# Antibody substitutions against cyclic pyranopterin monophosphate synthase

The target was bacterial cyclic pyranopterin monophosphate synthase: MSEHGFSHISKDGEPSMVDVGDKKVTDRIAIARAIVELGNEIVREITDNGFQTKKGPVFQVASLAGIMATKRTSDLIPLCHPLALNKADVDIKIISDTEAQVDCLVKTSGKTGVEMEALTGATVAALTIYDMCKAMSHEIKIKEVKLIHKSGGKKDYNAEEK

The starting binder was an antibody Fv, numbered sequentially along each chain: VH: EVQLVQSGAEVKKPGSSVKVSCKASGGTFINSDISWVRQAPGQGLEWMGGISLRNDFPNYAQKFQGRVTITADESTSTAYMELSSLRSEDTAVYYCARQLRTLGTPKIWGQGTLVTVSS VL: NFMLTQPHSVSESPGKTVTISCTRSSGDIRKNFVYWYQQRPGSAPTTVIYRGNKRPSGVPDRFSGSIDSSSNSASLTISGLKTEDEADYYCQSTDYSIDIWVFGGGTKLTVL

Co-folded model of the target and the binder:
Amino acid sequence: MSEHGFSHISKDGEPSMVDVGDKKVTDRIAIARAIVELGNEIVREITDNGFQTKKGPVFQVASLAGIMATKRTSDLIPLCHPLALNKADVDIKIISDTEAQVDCLVKTSGKTGVEMEALTGATVAALTIYDMCKAMSHEIKIKEVKLIHKSGGKKDYNAEEK
Amino acid sequence: EVQLVQSGAEVKKPGSSVKVSCKASGGTFINSDISWVRQAPGQGLEWMGGISLRNDFPNYAQKFQGRVTITADESTSTAYMELSSLRSEDTAVYYCARQLRTLGTPKIWGQGTLVTVSS
Amino acid sequence: NFMLTQPHSVSESPGKTVTISCTRSSGDIRKNFVYWYQQRPGSAPTTVIYRGNKRPSGVPDRFSGSIDSSSNSASLTISGLKTEDEADYYCQSTDYSIDIWVFGGGTKLTVL
């Protein structure tokens, strides 16, 4: 962070996009993670019915929605640069009797990182899981969305283990 | 139905490298995670790292970071583990194990590959 | 990170029931799926329990798994013990941060 905290603020204090024209093109990777609390009943119903609900296959639809969202990140996050992505993938796992984990991996060759694209993809995939399962519970929650890895920029990042 | 077949036993000198293969037959390779686990003589199981085959992204146990490289080749349904700068304490049986993504399914184990590191 | 602790050895007579424990050091045992592997001498491990209490096809129903939240542990129970059950048994769980596997130290089961 700068001494005053924000890279999206011009000298006049107005929002602006960061100028990346002088940066080198590198291979950039980001992974973001969302955790969705579904509860036992939803997890059992999904796993017993092959990850399908009456609205269709939950994880396939959520993965596609997340992938599509990565490509529209600059439409949703106003000061992000439009980016051509080399890869976007959303992987969804049941990790416990009550929880699903969403990992969104994004790769580009470019001058800026793709952490916002990864975070957007994970978030939209999690929202899609919520939407497809909501008839079964009012207590679904997206517990967290966070960056867990980035590389290829000025400084790499890996989330600490918990 | 699904089988993992590993490459044969190897004898290596200290300081060299070994690359063990793990070929999957049957089932869907791309929807799998492959992990590598070793077992020194008389010891327990020790996780070395793994790779998500869907996104070709490896992860490694801290102990092996910098010495291990895990890769996969979708066209041949084969995962690889390469361990460099071998020492005598790297003598072990090396296993691959496969889990289908998304379902928490039972892990399927390869038969194991003995790597002996001696002068 | 967490550790999984198993007893070093257990023994029991044929026909009886044995329970092998797997205690998680920190965080809730229910947070991540628990797997159990059987390994006979000279052989690769095989999965006998997955997702805490599920049996793969081909595993006899005398093998069962359970979770006890109050002791923060998983258990493998083998009823009707047979001499062929003599093996090492490992519990394993995956830390969900980046699919890091944690193994218990292993339990040698002797059938006397």

All structures and changes in binding were computed predictions, not measurements.

## Round 1: light N32F

Introducing light N32F into the binder decreased its predicted affinity for the target. In the parent, this CDR-L1 asparagine only grazed target I95. The variant could not be placed on the target reliably, so its contacts were unknown, though the ring may have been too bulky for the site. The starting design remained the parent.

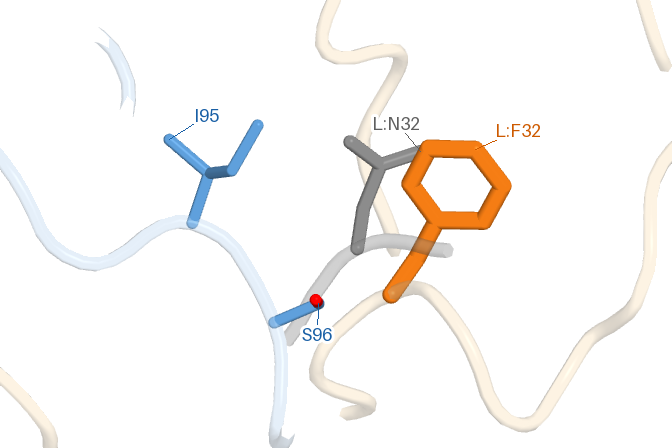
Light N32F beside target I95 and S96, with the old side chain in gray, the new one in orange and target residues in blue. Throughout, dashed lines are the polar contacts of just the one model drawn; some don't hold up in repeat predictions, and the text doesn't count them.

## Round 2: heavy D56I

The complex with the heavy D56I variant was predicted to be weaker than the parent's. The CDR-H2 aspartate had made only marginal contact with target K87, and the variant gave no dependable structure of the complex. The contacts therefore did not explain the loss, and D56 was kept.

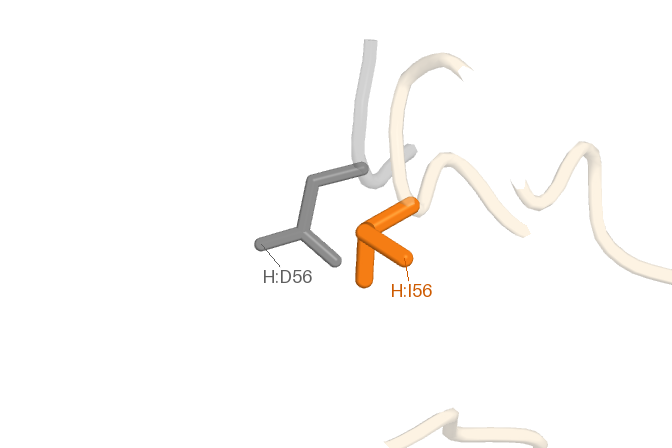
Heavy D56I, with no target residue near enough to be drawn.

## Round 3: heavy D33Y

If the binder carried heavy D33Y, its affinity was expected to fall. This CDR-H1 aspartate had formed a salt bridge with target K93. The variant's binding position was uncertain, but exchanging a small acid for a large neutral ring plausibly cost the attraction to that lysine. The substitution was dropped.

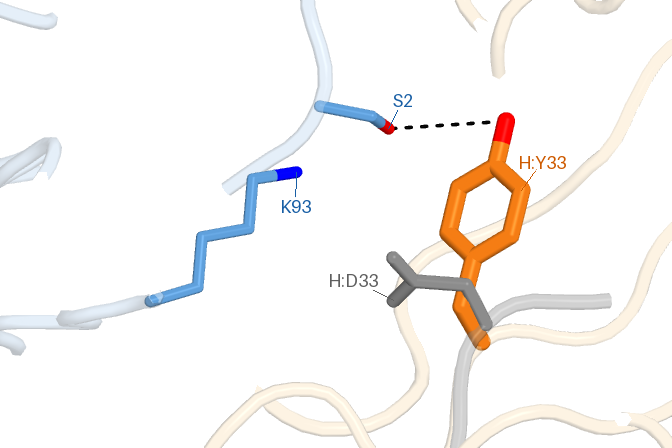
Heavy D33Y with target S2 and K93.

## Round 4: light N32S

Introducing light N32S increased the binder's predicted affinity. Where asparagine had brushed target I95, serine lightly touched both I95 and S96. The clearer changes lay elsewhere: neighboring light F33 gained a backbone-to-backbone hydrogen bond with target I95, and heavy R101 no longer sat close to the like charge of target K93.

Since phenylalanine had fared poorly here, one reading was that a smaller side chain let CDR-L1 settle against the target strand. This variant became the parent.

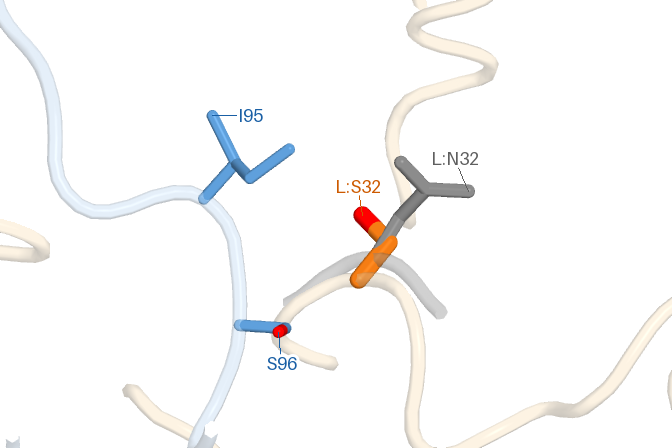
Light N32S next to target I95 and S96.

## Round 5: light D99E

The light D99E variant was predicted to bind far less tightly than the parent. In CDR-L3, the aspartate had made a salt bridge with target R33 while lying near the negative charge of target D103. No trustworthy arrangement emerged for the variant. Glutamate preserved the charge but added a methylene group, which suggested that the acid's exact reach mattered. D99 was retained.

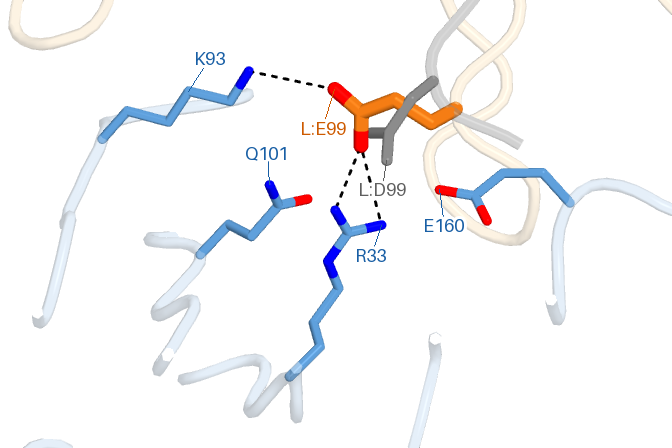
Light D99E among target R33, K93, Q101 and E160.

## Round 6: heavy T102R

With heavy T102R, the binder's affinity was expected to hold about steady. The CDR-H3 threonine had skimmed target F51, I92, K93 and I94. Arginine lay against target F59, and its backbone formed a hydrogen bond with that of target I94. The cost of ordering a long, charged side chain may have offset these contacts. The parent stayed as it was.

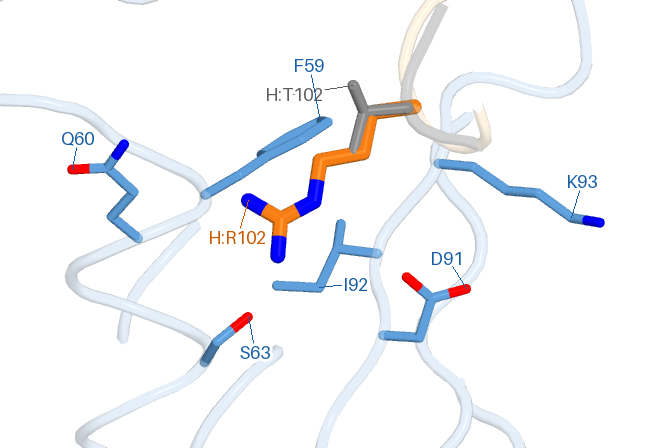
Heavy T102R with target F59, Q60, S63, D91, I92 and K93.

## Round 7: heavy S52N

Introducing heavy S52N raised the predicted affinity. The CDR-H2 serine had scarcely reached target D91, whereas asparagine formed a hydrogen bond with it, probably because the longer side chain brought a donor within range of the carboxylate. Elsewhere, light R51 gained a salt bridge with target D48, and heavy R54 lost a backbone hydrogen bond to target K87. The new parent carried light N32S + heavy S52N.

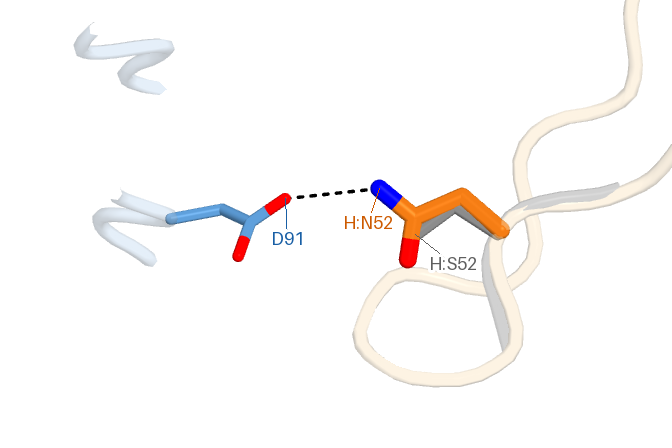
Heavy S52N beside target D91.

## Round 8: light D99Y

The modelled complex with the light D99Y variant was much weaker than the parent's. Aspartate had paired with target R33, despite the nearby negative charge of target E160. Tyrosine hydrogen-bonded to R33 and rested against both it and target Q101, but could not form the salt bridge. Heavy R101 also lost its packing against target D91, and light R51 its bridge to target D48.

Together with the glutamate result, this implied that the site needed both a negative charge and a short side chain. The substitution was discarded.

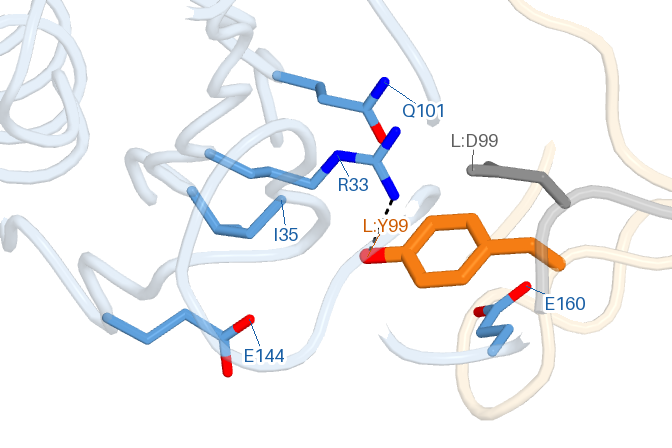
Light D99Y among target R33, I35, Q101, E144 and E160.

## Round 9: light Y96N

If the binder carried light Y96N, its affinity was expected to stay about level. The CDR-L3 tyrosine had made a backbone hydrogen bond to target R33 and leaned on target I95. Asparagine kept the contact with I95 and hydrogen-bonded to that residue's backbone instead. One polar interaction apparently compensated for the other, and the parent kept Y96.

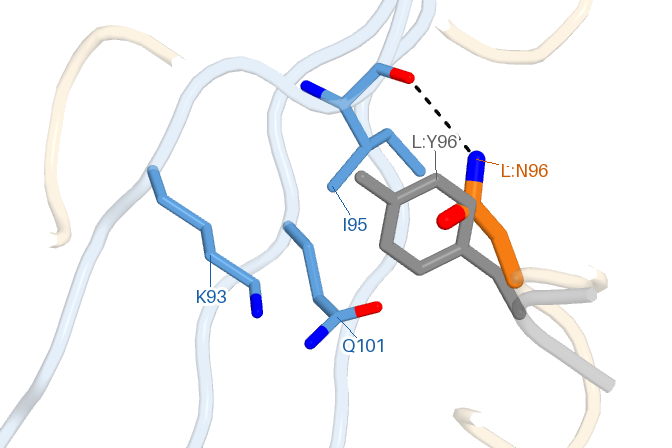
Light Y96N with target K93, I95 and Q101.

## Round 10: light I98V

Introducing light I98V left the predicted affinity essentially unchanged. At this CDR-L3 position, both isoleucine and valine made only glancing contact with target E160, so trimming one carbon probably removed little from the interface. Heavy T102 gained packing against target F59, without evident benefit. The substitution was not carried forward.

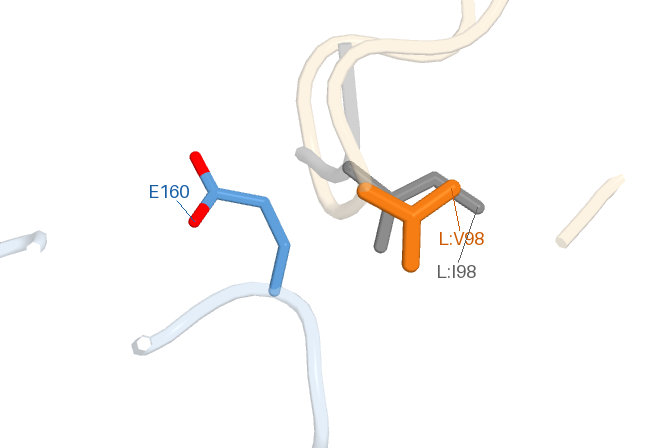
Light I98V near target E160.

## Round 11: heavy D33T

The heavy D33T variant was computed to bind less tightly than the parent. In this parent the aspartate only just reached target K93, and threonine made no lasting contact with the target. The salt bridge between light R51 and target D48 also disappeared.

Both a large and a small neutral replacement had now lost ground, suggesting that the negative charge helped even without close contact. D33 stayed.

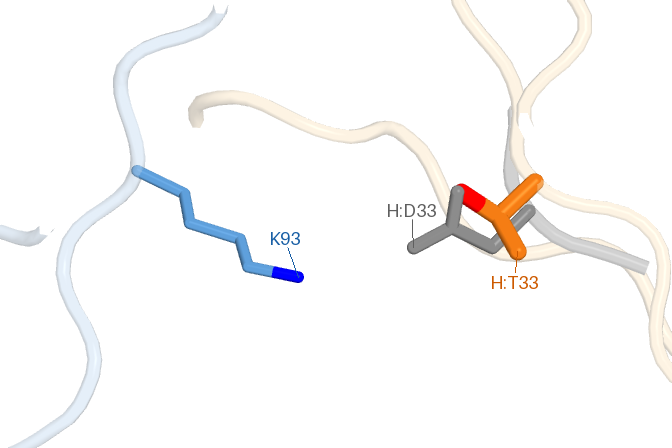
Heavy D33T near target K93.

## Round 12: heavy R101T

With heavy R101T, the binder's affinity was expected to drop. The CDR-H3 arginine had pressed against target D91 and formed a salt bridge with it, while threonine hardly reached it. A short, neutral side chain presumably lacked both the length and the charge to engage this acid. The parent was retained.

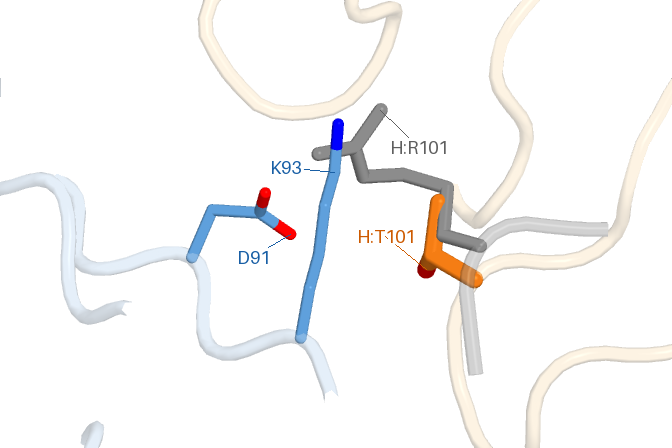
Heavy R101T with target D91 and K93.

## Round 13: light F33E

Introducing light F33E sharply decreased the predicted affinity. The CDR-L1 phenylalanine had lain across target I94, I95, S96 and D97, where a strand runs into a loop. The variant had no reliable modelled position. Glutamate likely sacrificed the broad nonpolar contact and may have brought a repelling charge toward target D97. F33 was kept.

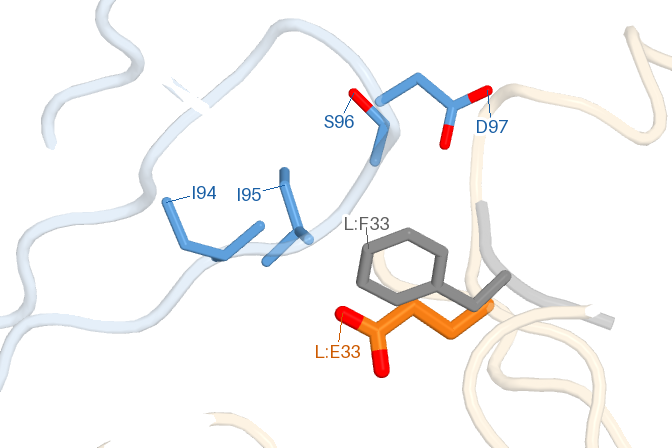
Light F33E alongside target I94, I95, S96 and D97.

## Round 14: heavy N55F

The complex with the heavy N55F variant was predicted to be far tighter than the parent's. The CDR-H2 asparagine had packed against target L105 alone. Phenylalanine kept that contact and spread over target I31, D89, V90, D91, D103 and C104. The flat ring probably helped by burying a wide patch across neighboring strands, where even acidic residues offered carbon atoms to pack against.

The surroundings shifted as well. Heavy R101 moved its packing from target D91 to K93, and heavy L103 settled against target F51. Heavy D33 came near the like charge of target D91, and light R51 lost its contacts with target T47 and D48, but the gains evidently outweighed these costs. The parent now carried light N32S + heavy S52N + heavy N55F.

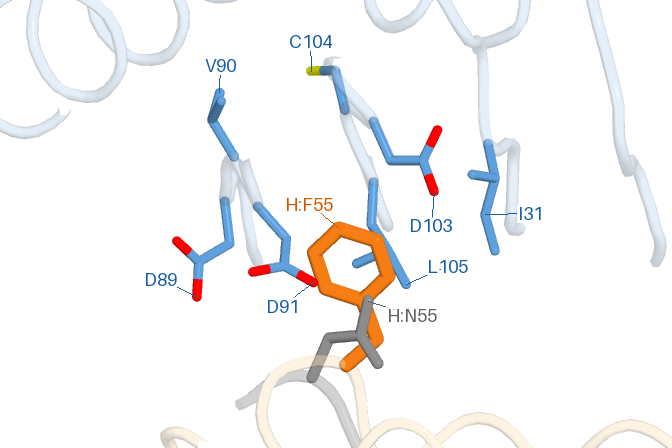
Heavy N55F with target I31, D89, V90, D91, D103, C104 and L105.

## Round 15: light S32Q

If the binder carried light S32Q, its affinity was expected to decline. Serine had brushed target I95 and S96, but glutamine brushed only I95. Heavy R101 regained packing against target D91, while heavy F55 lost its contact with target C104. Serine had now outperformed asparagine, phenylalanine and glutamine, consistent with a preference for a small residue, and it stayed in place.

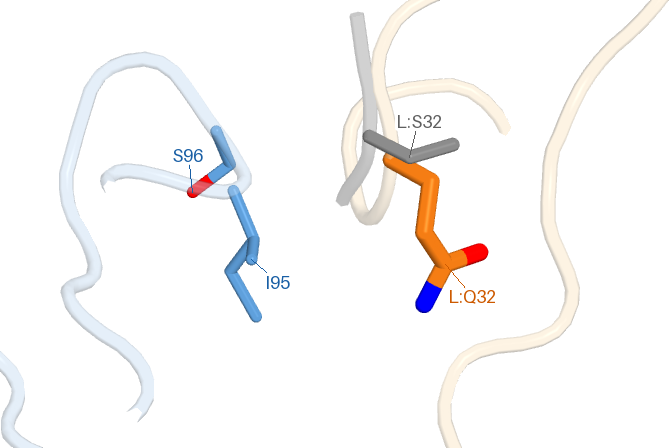
Light S32Q beside target I95 and S96.

## Round 16: light Y96F

Introducing light Y96F left the computed affinity about the same. Phenylalanine preserved both the backbone hydrogen bond to target R33 and the packing against target I95, so the tyrosine hydroxyl appeared dispensable. Elsewhere, light R51 gained packing against target T47, and heavy R101 lost its packing against target K93. The substitution was not adopted.

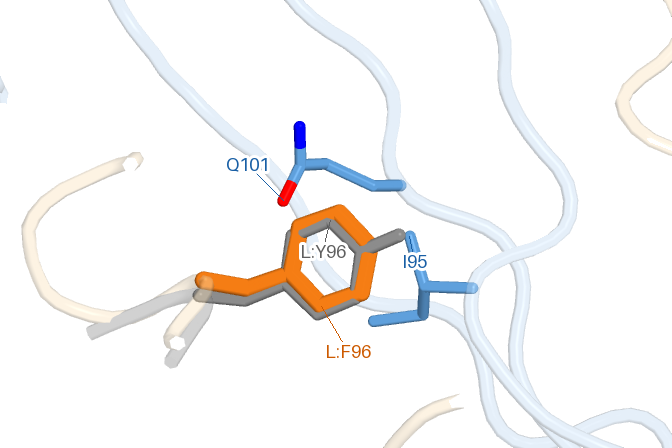
Light Y96F with target I95 and Q101.

## The final design: light N32S + heavy S52N + heavy N55F

The best design overall, predicted to bind far more tightly than the start, had this sequence: VH: EVQLVQSGAEVKKPGSSVKVSCKASGGTFINSDISWVRQAPGQGLEWMGGINLRFDFPNYAQKFQGRVTITADESTSTAYMELSSLRSEDTAVYYCARQLRTLGTPKIWGQGTLVTVSS VL: NFMLTQPHSVSESPGKTVTISCTRSSGDIRKSFVYWYQQRPGSAPTTVIYRGNKRPSGVPDRFSGSIDSSSNSASLTISGLKTEDEADYYCQSTDYSIDIWVFGGGTKLTVL

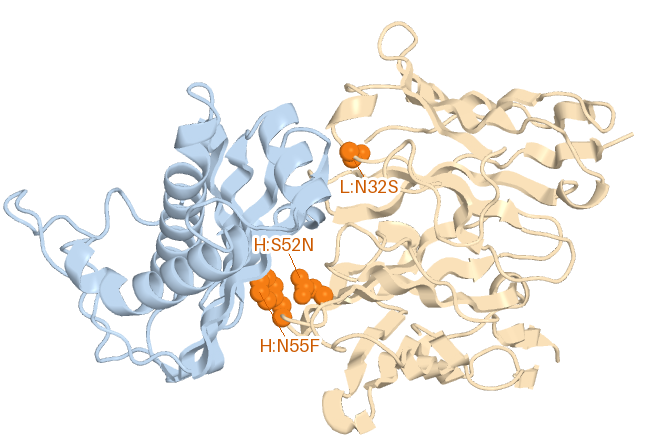
The whole final complex, with the target in pale blue, the binder in pale orange and side chains that differ from the start as orange spheres.

## What this target wanted from a binder

The final complex was modelled with confidence, and its interface lay mainly on the target's strands. On the heavy chain, the predictions most strongly rewarded an aromatic ring at position 55, covering the patch around target I31 and L105. Beside it, heavy F57 contacted target I31 and H149. The target's charged residues were met by complementary partners: heavy N52 and R101 for target D91, heavy R54 for target D89, and heavy D33 for target K93. Heavy L103 added packing against target T47, F51 and I94. The roles of heavy R54, F57 and L103 rested on modelled contacts alone, since none was substituted.

On the light chain, the predictions favored phenylalanine at position 33 along target I94 to D97, a small serine at position 32, and aspartate at position 99 opposite target R33. Light positions 96 and 98, like heavy position 102, tolerated the replacements tried without improving.

The predictions argued against larger residues at light 32, an acid at light 33, isoleucine at heavy 56, and loss of charge at heavy 33, heavy 101 or light 99. At light 99 even a longer acid was disfavored, so the preferred side chain appeared to match its target partner in reach as well as charge.